Mutating a nanobody against a calponin-homology domain

The target is a calponin-homology (CH) domain-containing protein from Hexacorallia: MTDSLPTTQNTKLKIGAKWDDEVVSDVCAWITKMTGDSLAHGDQDEFAKSLKTGTTLCKLANAIQPGVIKKPHLNPGKMGFKMMENIGWFVNFIKSYGVQEEYIFVTVDLYEKRNVWGVVLALRALKDKVAEKSG

The starting binder is a nanobody of 115 residues: EVQLVESGGGLVQAGESLRLSCAASGSISSIKAMGWYRQPPGKQREGVAAITRRGETDYAESVKGRFAISKANAKNTVYLQMNSLRPEDTAVYYCKVWSSLGDYWGQGTQVTVSS

Predicted structure:
């Protein structure tokens, strides 16, 4: 069963954590357009690995609102706390930008792959919010 | 909610050692990683070390080989062993927790290393 992709309220109606390739592809294409970064997304693990450093997320935030993340760690290497710091700054950005509370994720949802589908939904909500504000 | 209490800071001479402790309380089952940051006088806060629930550790380049992060079996207390201290290590040291409920900071403990 494929989860219905919510436009507003359906995120709390879950039938397991089902991965929807169409939603993921759309979100990844948008991120690539905004940042120039390629994202692997053949499955949840590849998607999470592509975003684990938080560098692309920081670039996305700064593409949406220039300078909102002042000194992102663009080359964190293997330093996990720098990666988690990048992700945390992004989460704070999307809260302040107006993404709805039900879509907000926490650092470890991505970093430890505890809720990767929730990260996808947050990114789609962000995409929708950006479109809403530019219309 | 997670609450953090740091301890163990103080004044020491260069070359000496100091051990910081950070005890977490509240929703401790939500904790996934803990770590230490420091803010030197007049500088921005910087990461020092982190340890995950599985015991994986990570260190800033400036402290590798001198500092060691560890955790107690209960998983709600993290330690920072600071050896071969230098005046450049003088800073307020902050405990940080990454949890499924969000990120939390301690209030900080002062470490001063005199030459």
């Amino acid at each position: 069963m494929t989860d219905s992709l919510p436009t507003t309220q359906n995120t709390k109606l879950k039938i397991g954590a089902k991965w929807d390739d169409e939603v993921v592809s759309d979100v990844c294409a948008w991120i690539t357009k905004m940042t120039g970064d390629s994202l692997a997304h053949g499955d949840q693990d590849e998607f999470a690995k592509s975003l684990k450093t938080g560098t692309t997320l920081c670039k996305l935030a700064n593409a949406i609102q220039p300078g909102v993340i002042k000194k992102p760690h663009l080359n964190p290497g293997k330093m996990g706390f720098k990666m988690m710091e990048n992700i945390g700054w992004f989460v704070n950005f999307i809260k302040s930008y107006g993404v709805q509370e039900e879509y907000i994720f926490v650092t470890v949802d991505l970093y430890e792959k505890r809720n990767v589908w929730g990260v996808v939904l947050a990114l789609r909500a962000l995409k929708d919010k950006v479109a809403e504000k530019s219309g | 909610e997670v609450q953090l209490v740091e301890s163990g800071g103080g004044l020491v001479q260069a070359g000496e050692s100091l051990r910081l402790s950070c005890a977490a309380s509240g929703s401790i089952s939500s904790i996934k990683a803990m770590g230490w940051y420091r803010q030197p006088p007049g500088k921005q806060r910087e990461g020092v070390a982190a340890i995950t629930r599985r015991g994986e550790t990570d260190y800033a380049e400036s402290v590798k080989g001198r500092f060691a992060i560890s955790k107690a079996n209960a998983k709600n207390t993290v330690y920072l062993q600071m050896n071969s201290l230098r005046p450049e290590d003088t800073a307020v040291y902050y405990c940080k927790v990454w949890s499924s409920l969000g990120d939390y900071w301690g209030q900080g403990t002062q470490v001063t290393v005199s030459s």

The target site spans helices and loops. It offers nonpolar surface at Met79, Phe81, Met84, Val106, Val108 and Tyr111, alongside the backbone of Gly80, polar Thr107, acidic Glu85 and Glu112, and basic Arg114. The nanobody meets it with its three binding loops, CDR1, CDR2 and CDR3, and with framework residue Tyr37. Numbering runs sequentially along each chain and follows no antibody scheme.

All structures and outcomes here are computed predictions, not measurements. Each step mutates the parent sequence, meaning the best design so far.

Problem: Binder Lys32 in CDR1 rests against target Val108 and Arg114. What does K32Q do?

Solution: Predicted affinity is higher, and K32Q enters the parent sequence. Gln32 keeps both contacts but is neutral, so the gain probably comes from removing a positive charge beside Arg114.

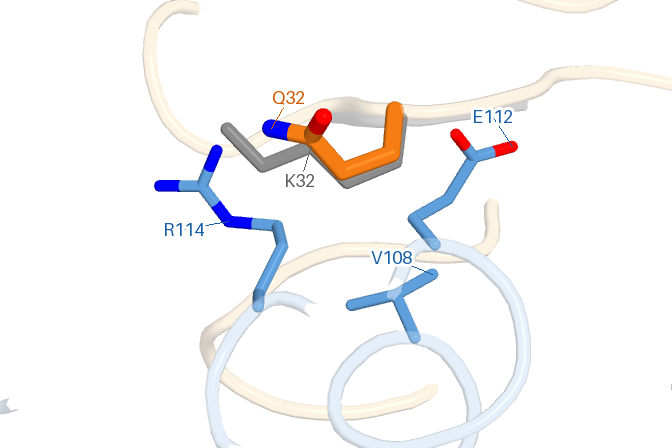
K32Q near target Val108, Glu112 and Arg114, with the old side chain gray, the new one orange and target residues blue. Dashes in these pictures mark polar contacts in a single prediction; only those that persist from model to model count as bonds in the text.

Problem: Binder Asp58 in CDR2 lies against target Met79 and Phe81 and hydrogen-bonds to the backbone of Gly80 and Phe81. How does D58N fare?

Solution: It is expected to be a weaker binder and is dropped. Asn58 keeps the hydrogen bonds but trades contact with Met79 for Gly80. A neutral amide may hold this backbone less firmly than a carboxylate does.

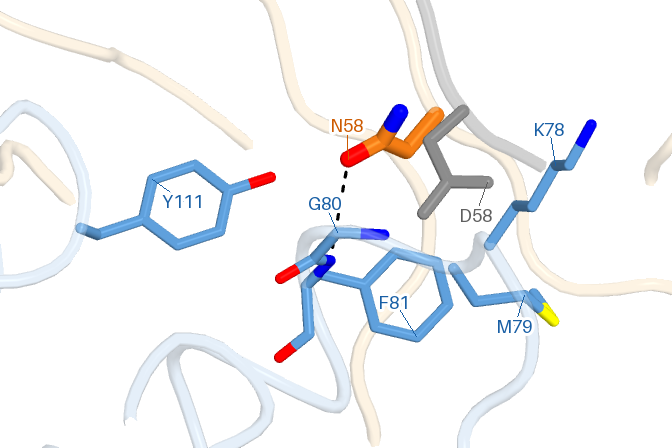
D58N with target Lys78, Met79, Gly80, Phe81 and Tyr111.

Problem: Binder Tyr59 in CDR2 grazes target Met79 and Phe81, while Leu101 and Gly102 in CDR3 brush target Val106. What follows from Y59L, L101S and G102L together?

Solution: Predicted affinity is far lower, so the parent sequence stays. The variant cannot be placed reliably on the target. Replacing a flexible glycine might distort CDR3, but no single mutation can be blamed.

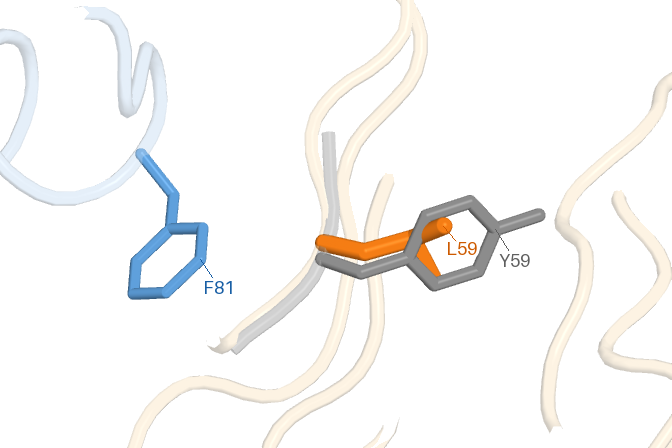
Y59L beside target Phe81.

Problem: Binder Gln32 contacts target Val108 and Arg114. In CDR3, Ser99 skims target Val106 and Val108, and Asp103 hydrogen-bonds to target Thr107. What happens with Q32Y, S99V and D103L?

Solution: A much weaker binder is expected, and the mutations are discarded. No dependable bound arrangement emerges. Leucine's side chain cannot make the hydrogen bond to Thr107, which is a plausible cause, though the other mutations may contribute.

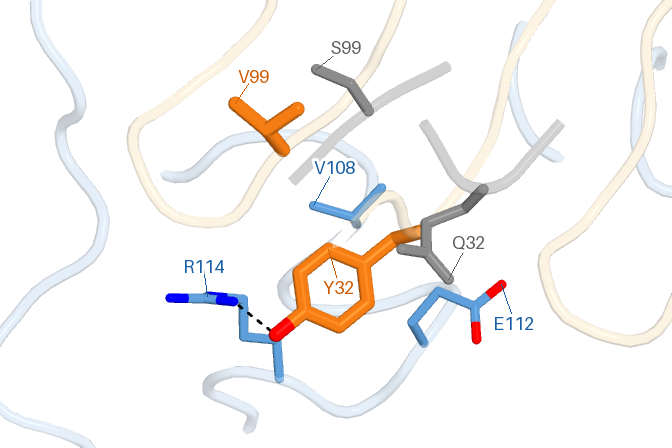
Q32Y and S99V with target Val108, Glu112 and Arg114.

Problem: Binder Trp98 in CDR3 sits against target Met84 and Thr107. What is the effect of W98L?

Solution: Predicted affinity falls sharply, so Trp98 stays. This mutation alone leaves the nanobody's placement uncertain. Leucine is also hydrophobic, but it is probably too small to cover the surface that the broad indole ring spans.

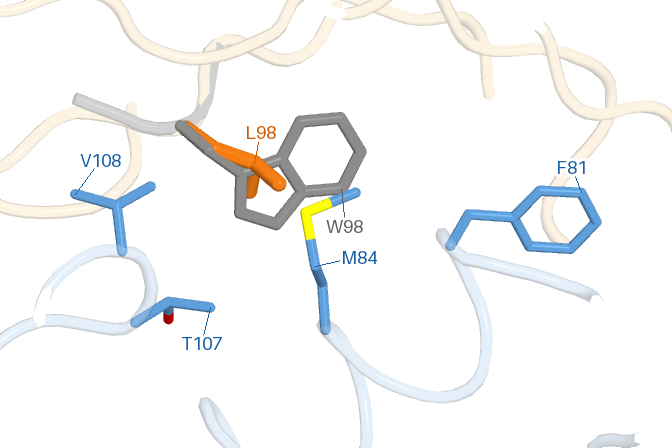
W98L laid onto the parent's pose, with target Phe81, Met84, Thr107 and Val108.

Problem: Binder Leu101 lightly touches target Val106, and binder Asp103 hydrogen-bonds to target Thr107. How does the pair L101I and D103T compare?

Solution: The variant is expected to be a far weaker binder and is set aside. Ile101 keeps the light contact, whereas Thr103 has no lasting partner on the target. The lost hydrogen bond is the likelier cause, as threonine may lack the reach or charge to replace aspartate.

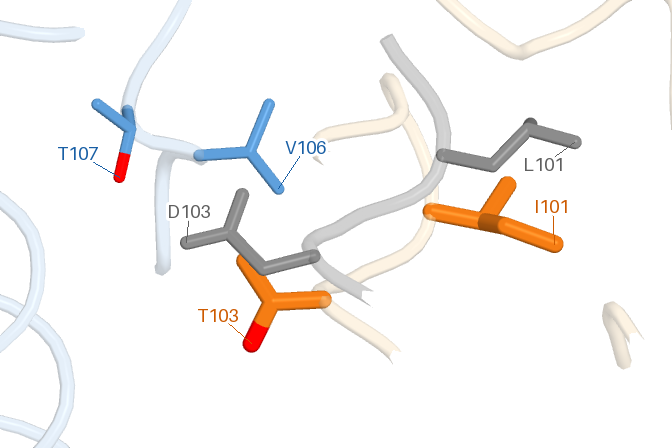
D103T and L101I with target Val106 and Thr107.

Problem: Binder Thr52 in CDR2 just reaches target Glu112, while binder Asp103 holds its bond to Thr107. What do T52L and D103G bring?

Solution: Predicted affinity is lower, and neither is kept. Leu52 settles against target Tyr111, but Gly103 makes no stable contact. The added nonpolar packing apparently fails to offset the missing hydrogen bond.

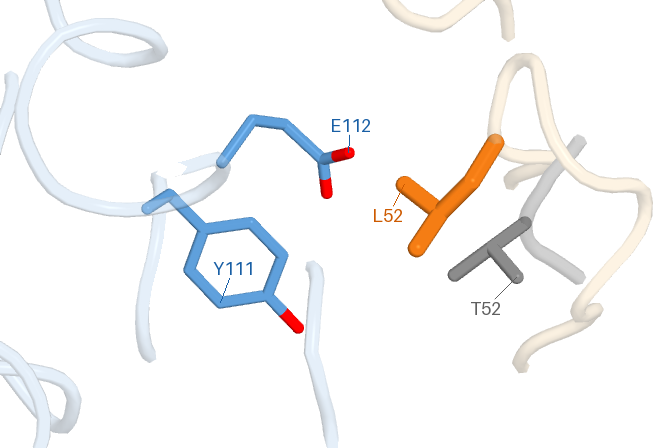
T52L near target Tyr111 and Glu112.

Problem: In CDR2, Thr52 brushes target Glu112, Asp58 packs and hydrogen-bonds along target Met79 to Phe81, and Tyr59 grazes that stretch. What comes of T52N, D58T and Y59H?

Solution: A weaker binder is predicted, leaving the parent sequence in place. Asn52 still brushes Glu112, His59 loses touch with the target, and Thr58 retains only packing against Phe81. Losing the backbone hydrogen bonds and the charge at position 58 may explain the decline, although the mutations are not separated.

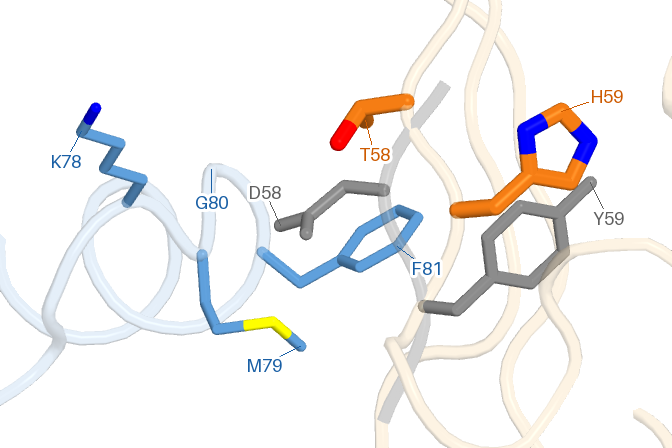
D58T and Y59H with target Lys78, Met79, Gly80 and Phe81.

Problem: Binder Gln32 meets target Val108 and Arg114. In CDR2, Arg53 has no regular partner, and Asp58 engages target Met79 to Phe81. What results from Q32F, R53S and D58E?

Solution: Predicted affinity is about the same, and the parent sequence is retained. Phe32 touches the same residues as glutamine, and Ser53 remains unengaged. Glu58 preserves the backbone hydrogen bonds and adds packing against Gly80. A longer acid therefore seems tolerable, though opposing effects could be cancelling.

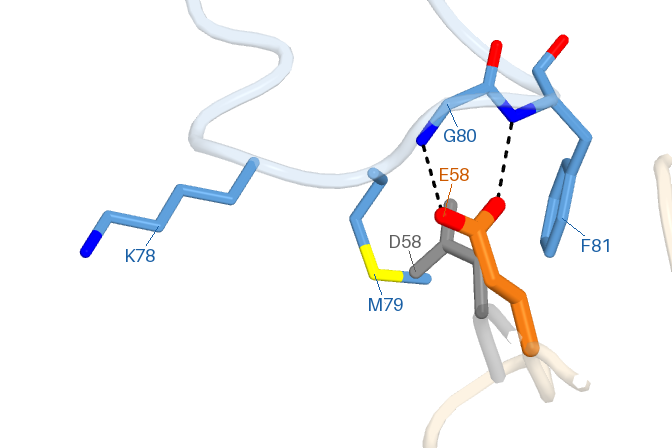
D58E with target Lys78, Met79, Gly80 and Phe81.

Problem: Binder Asp58 combines packing against target Met79 and Phe81 with hydrogen bonds to the nearby backbone. What does D58F change?

Solution: The variant is expected to be a weaker binder, so Asp58 remains. Phe58 contacts target Met79, Gly80, Phe81 and Met84, and binder Tyr37 now reaches Phe81, but the hydrogen bonds vanish. Broader packing seems a poor exchange for a carboxylate that pairs with the backbone.

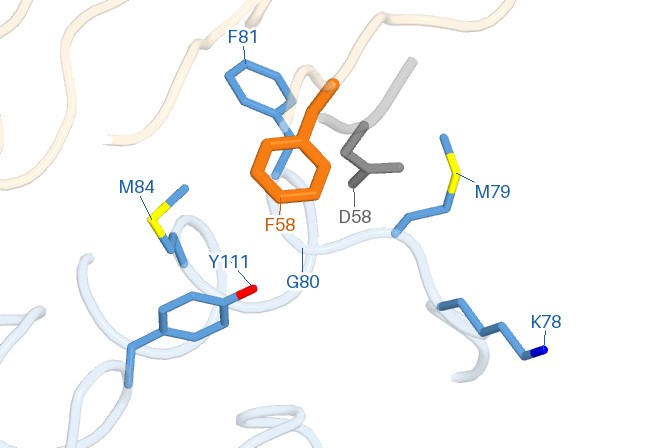
D58F among target Lys78, Met79, Gly80, Phe81, Met84 and Tyr111.

Problem: Binder Ala50 in CDR2 makes slight contact with target Phe81, as binder Tyr59 does with Met79 and Phe81. Ser100 in CDR3 skims target Val106 and Val108. How do A50S, Y59M and S100T fare?

Solution: A stronger binder is expected, and all three join the parent sequence. Ser50 now packs against Phe81, Met59 stays peripheral, and Thr100 adds a glancing contact with target Arg114. Binder Asp58 loses its hydrogen bond to Phe81 but keeps the one to Gly80. A closer overall fit may be responsible, with the credit shared in unknown proportions.

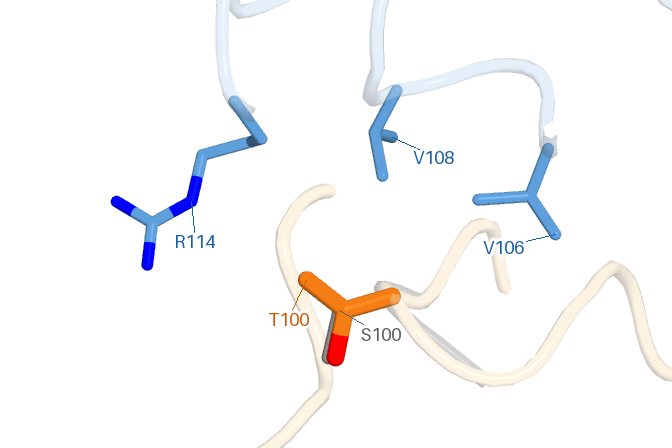
S100T with target Val106, Val108 and Arg114.

Problem: Binder Ser50 rests on target Phe81, and binder Ser99 lightly meets target Val106 and Val108. What happens with S50T and S99E?

Solution: Predicted affinity is much lower, and both are dropped. Thr50 touches Phe81 and target Met84, and Glu99 stays marginal, but binder Trp98 loses the contact with Phe81 that it has in this parent. The added methyl group may crowd the tryptophan, and the new charge at position 99 could also cost something.

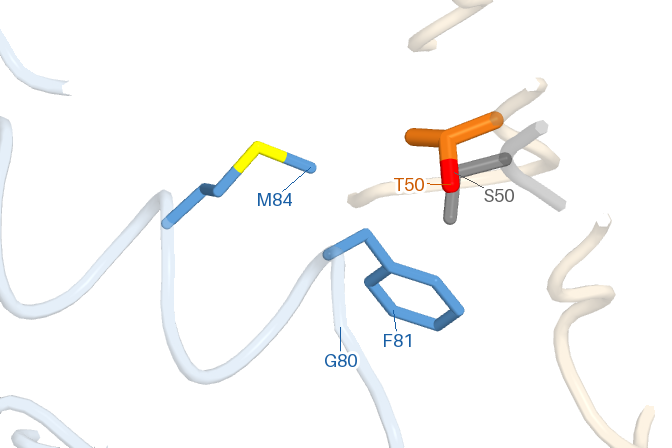
S50T with target Gly80, Phe81 and Met84.

Problem: Binder Ser50 contacts target Phe81, and binder Asp103 bonds to target Thr107. What do S50R and D103S do?

Solution: This variant is expected to be a far weaker binder and goes no further. Arg50 spreads over target Gly80, Phe81 and Met84, while Ser103 loses the hydrogen bond. Binder Ala33 also parts from Met84, and Trp98 from Phe81. Both crowding and the missing bond plausibly contribute.

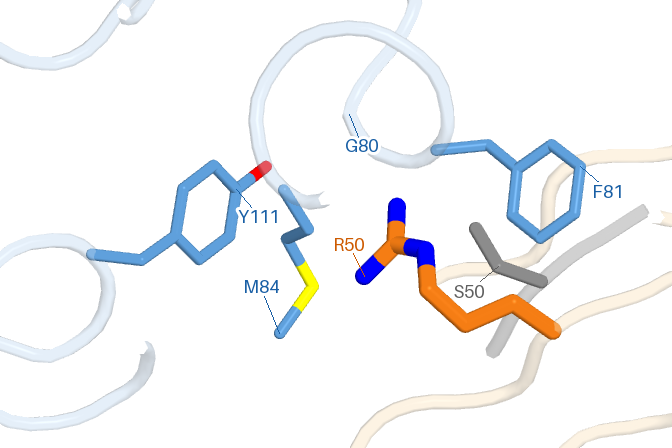
S50R with target Gly80, Phe81, Met84 and Tyr111.

Problem: With binder Ser50 against target Phe81 and binder Leu101 grazing target Val106, what is the effect of S50V and L101I?

Solution: Predicted affinity is lower, so the parent sequence stands. Ile101 still only grazes Val106. Val50 touches Phe81 and target Met84, and again binder Ala33 loses Met84 and Trp98 loses Phe81. The recurring pattern suggests that side chains larger than serine here displace useful neighbouring contacts.

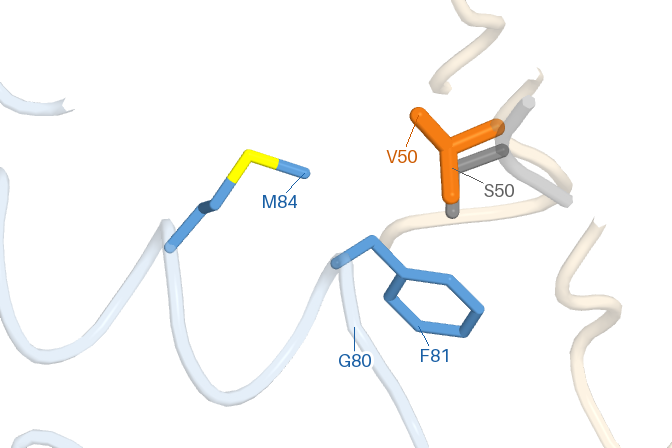
S50V with target Gly80, Phe81 and Met84.

Problem: Binder Gln32 lies against target Val108 and Arg114, while Arg54 in CDR2 has no consistent contact. What follows from Q32F and R54Y?

Solution: Predicted affinity is higher, and both enter the parent sequence. Phe32 leaves Arg114 and nestles among target Met84, Val108, Tyr111 and Glu112. Tyr54 just touches Glu112, and binder Ala33 loses Met84. The phenyl ring probably suits this largely nonpolar patch. However, Q32F brought neither these added contacts nor a gain in its earlier combination, so it cannot take sole credit.

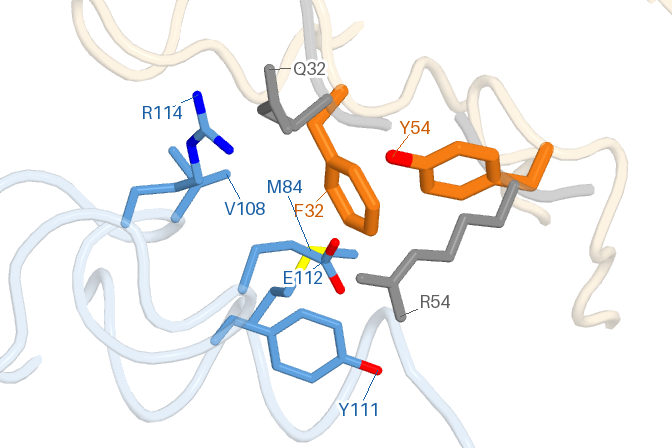
Q32F and R54Y with target Met84, Val108, Tyr111, Glu112 and Arg114.

Problem: Binder Arg53 makes no sustained contact with the target. How does R53K compare?

Solution: Predicted affinity is essentially unchanged, and Arg53 stays. Lys53 brings a positive charge near target Arg114, while binder Thr100 gains packing against that residue. The effects may offset each other, but the contacts do not settle this.

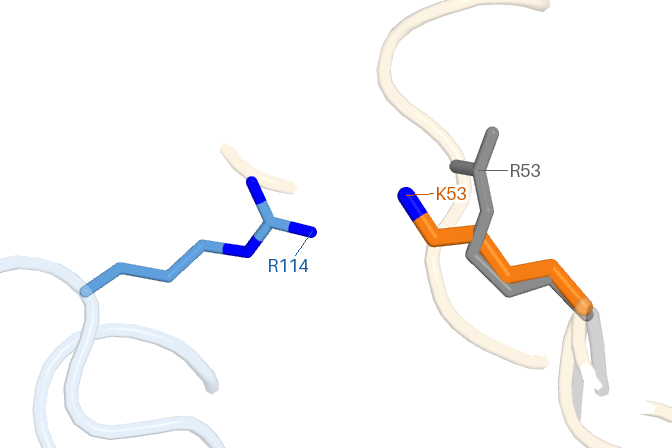
R53K near target Arg114.

The best design carries K32F, A50S, R54Y, Y59M and S100T relative to the start. It is expected to be a far stronger binder, and its interface is modelled with confidence. Its sequence is: EVQLVESGGGLVQAGESLRLSCAASGSISSIFAMGWYRQPPGKQREGVASITRYGETDMAESVKGRFAISKANAKNTVYLQMNSLRPEDTAVYYCKVWSTLGDYWGQGTQVTVSS

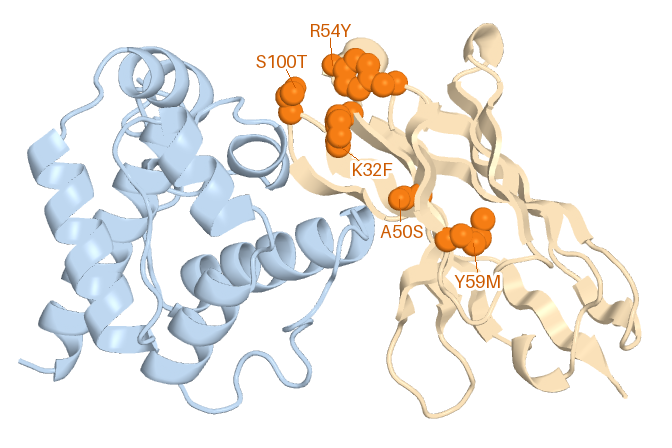
The final complex, with the target pale blue, the binder pale orange and side chains that differ from the start as orange spheres.

For this target, the predictions favor aromatic packing supported by polar anchors. Binder Trp98 covers target Phe81, Met84 and Thr107, and leucine does not substitute for it. Binder Asp103 hydrogen-bonds to Thr107, and every variant replacing it has lower predicted affinity, though always alongside other mutations. Binder position 58 does best with an acid that bonds to the target backbone around Gly80.

Around these, the favored binder has Phe32 on the target patch of Met84, Val108 and Tyr111, a small Ser50 on Phe81, Thr100 on Val108 and the unvaried Tyr37 on Glu85. The predictions argue against a positive charge at binder position 32, extra bulk at position 50, and giving up either polar anchor for more nonpolar contact.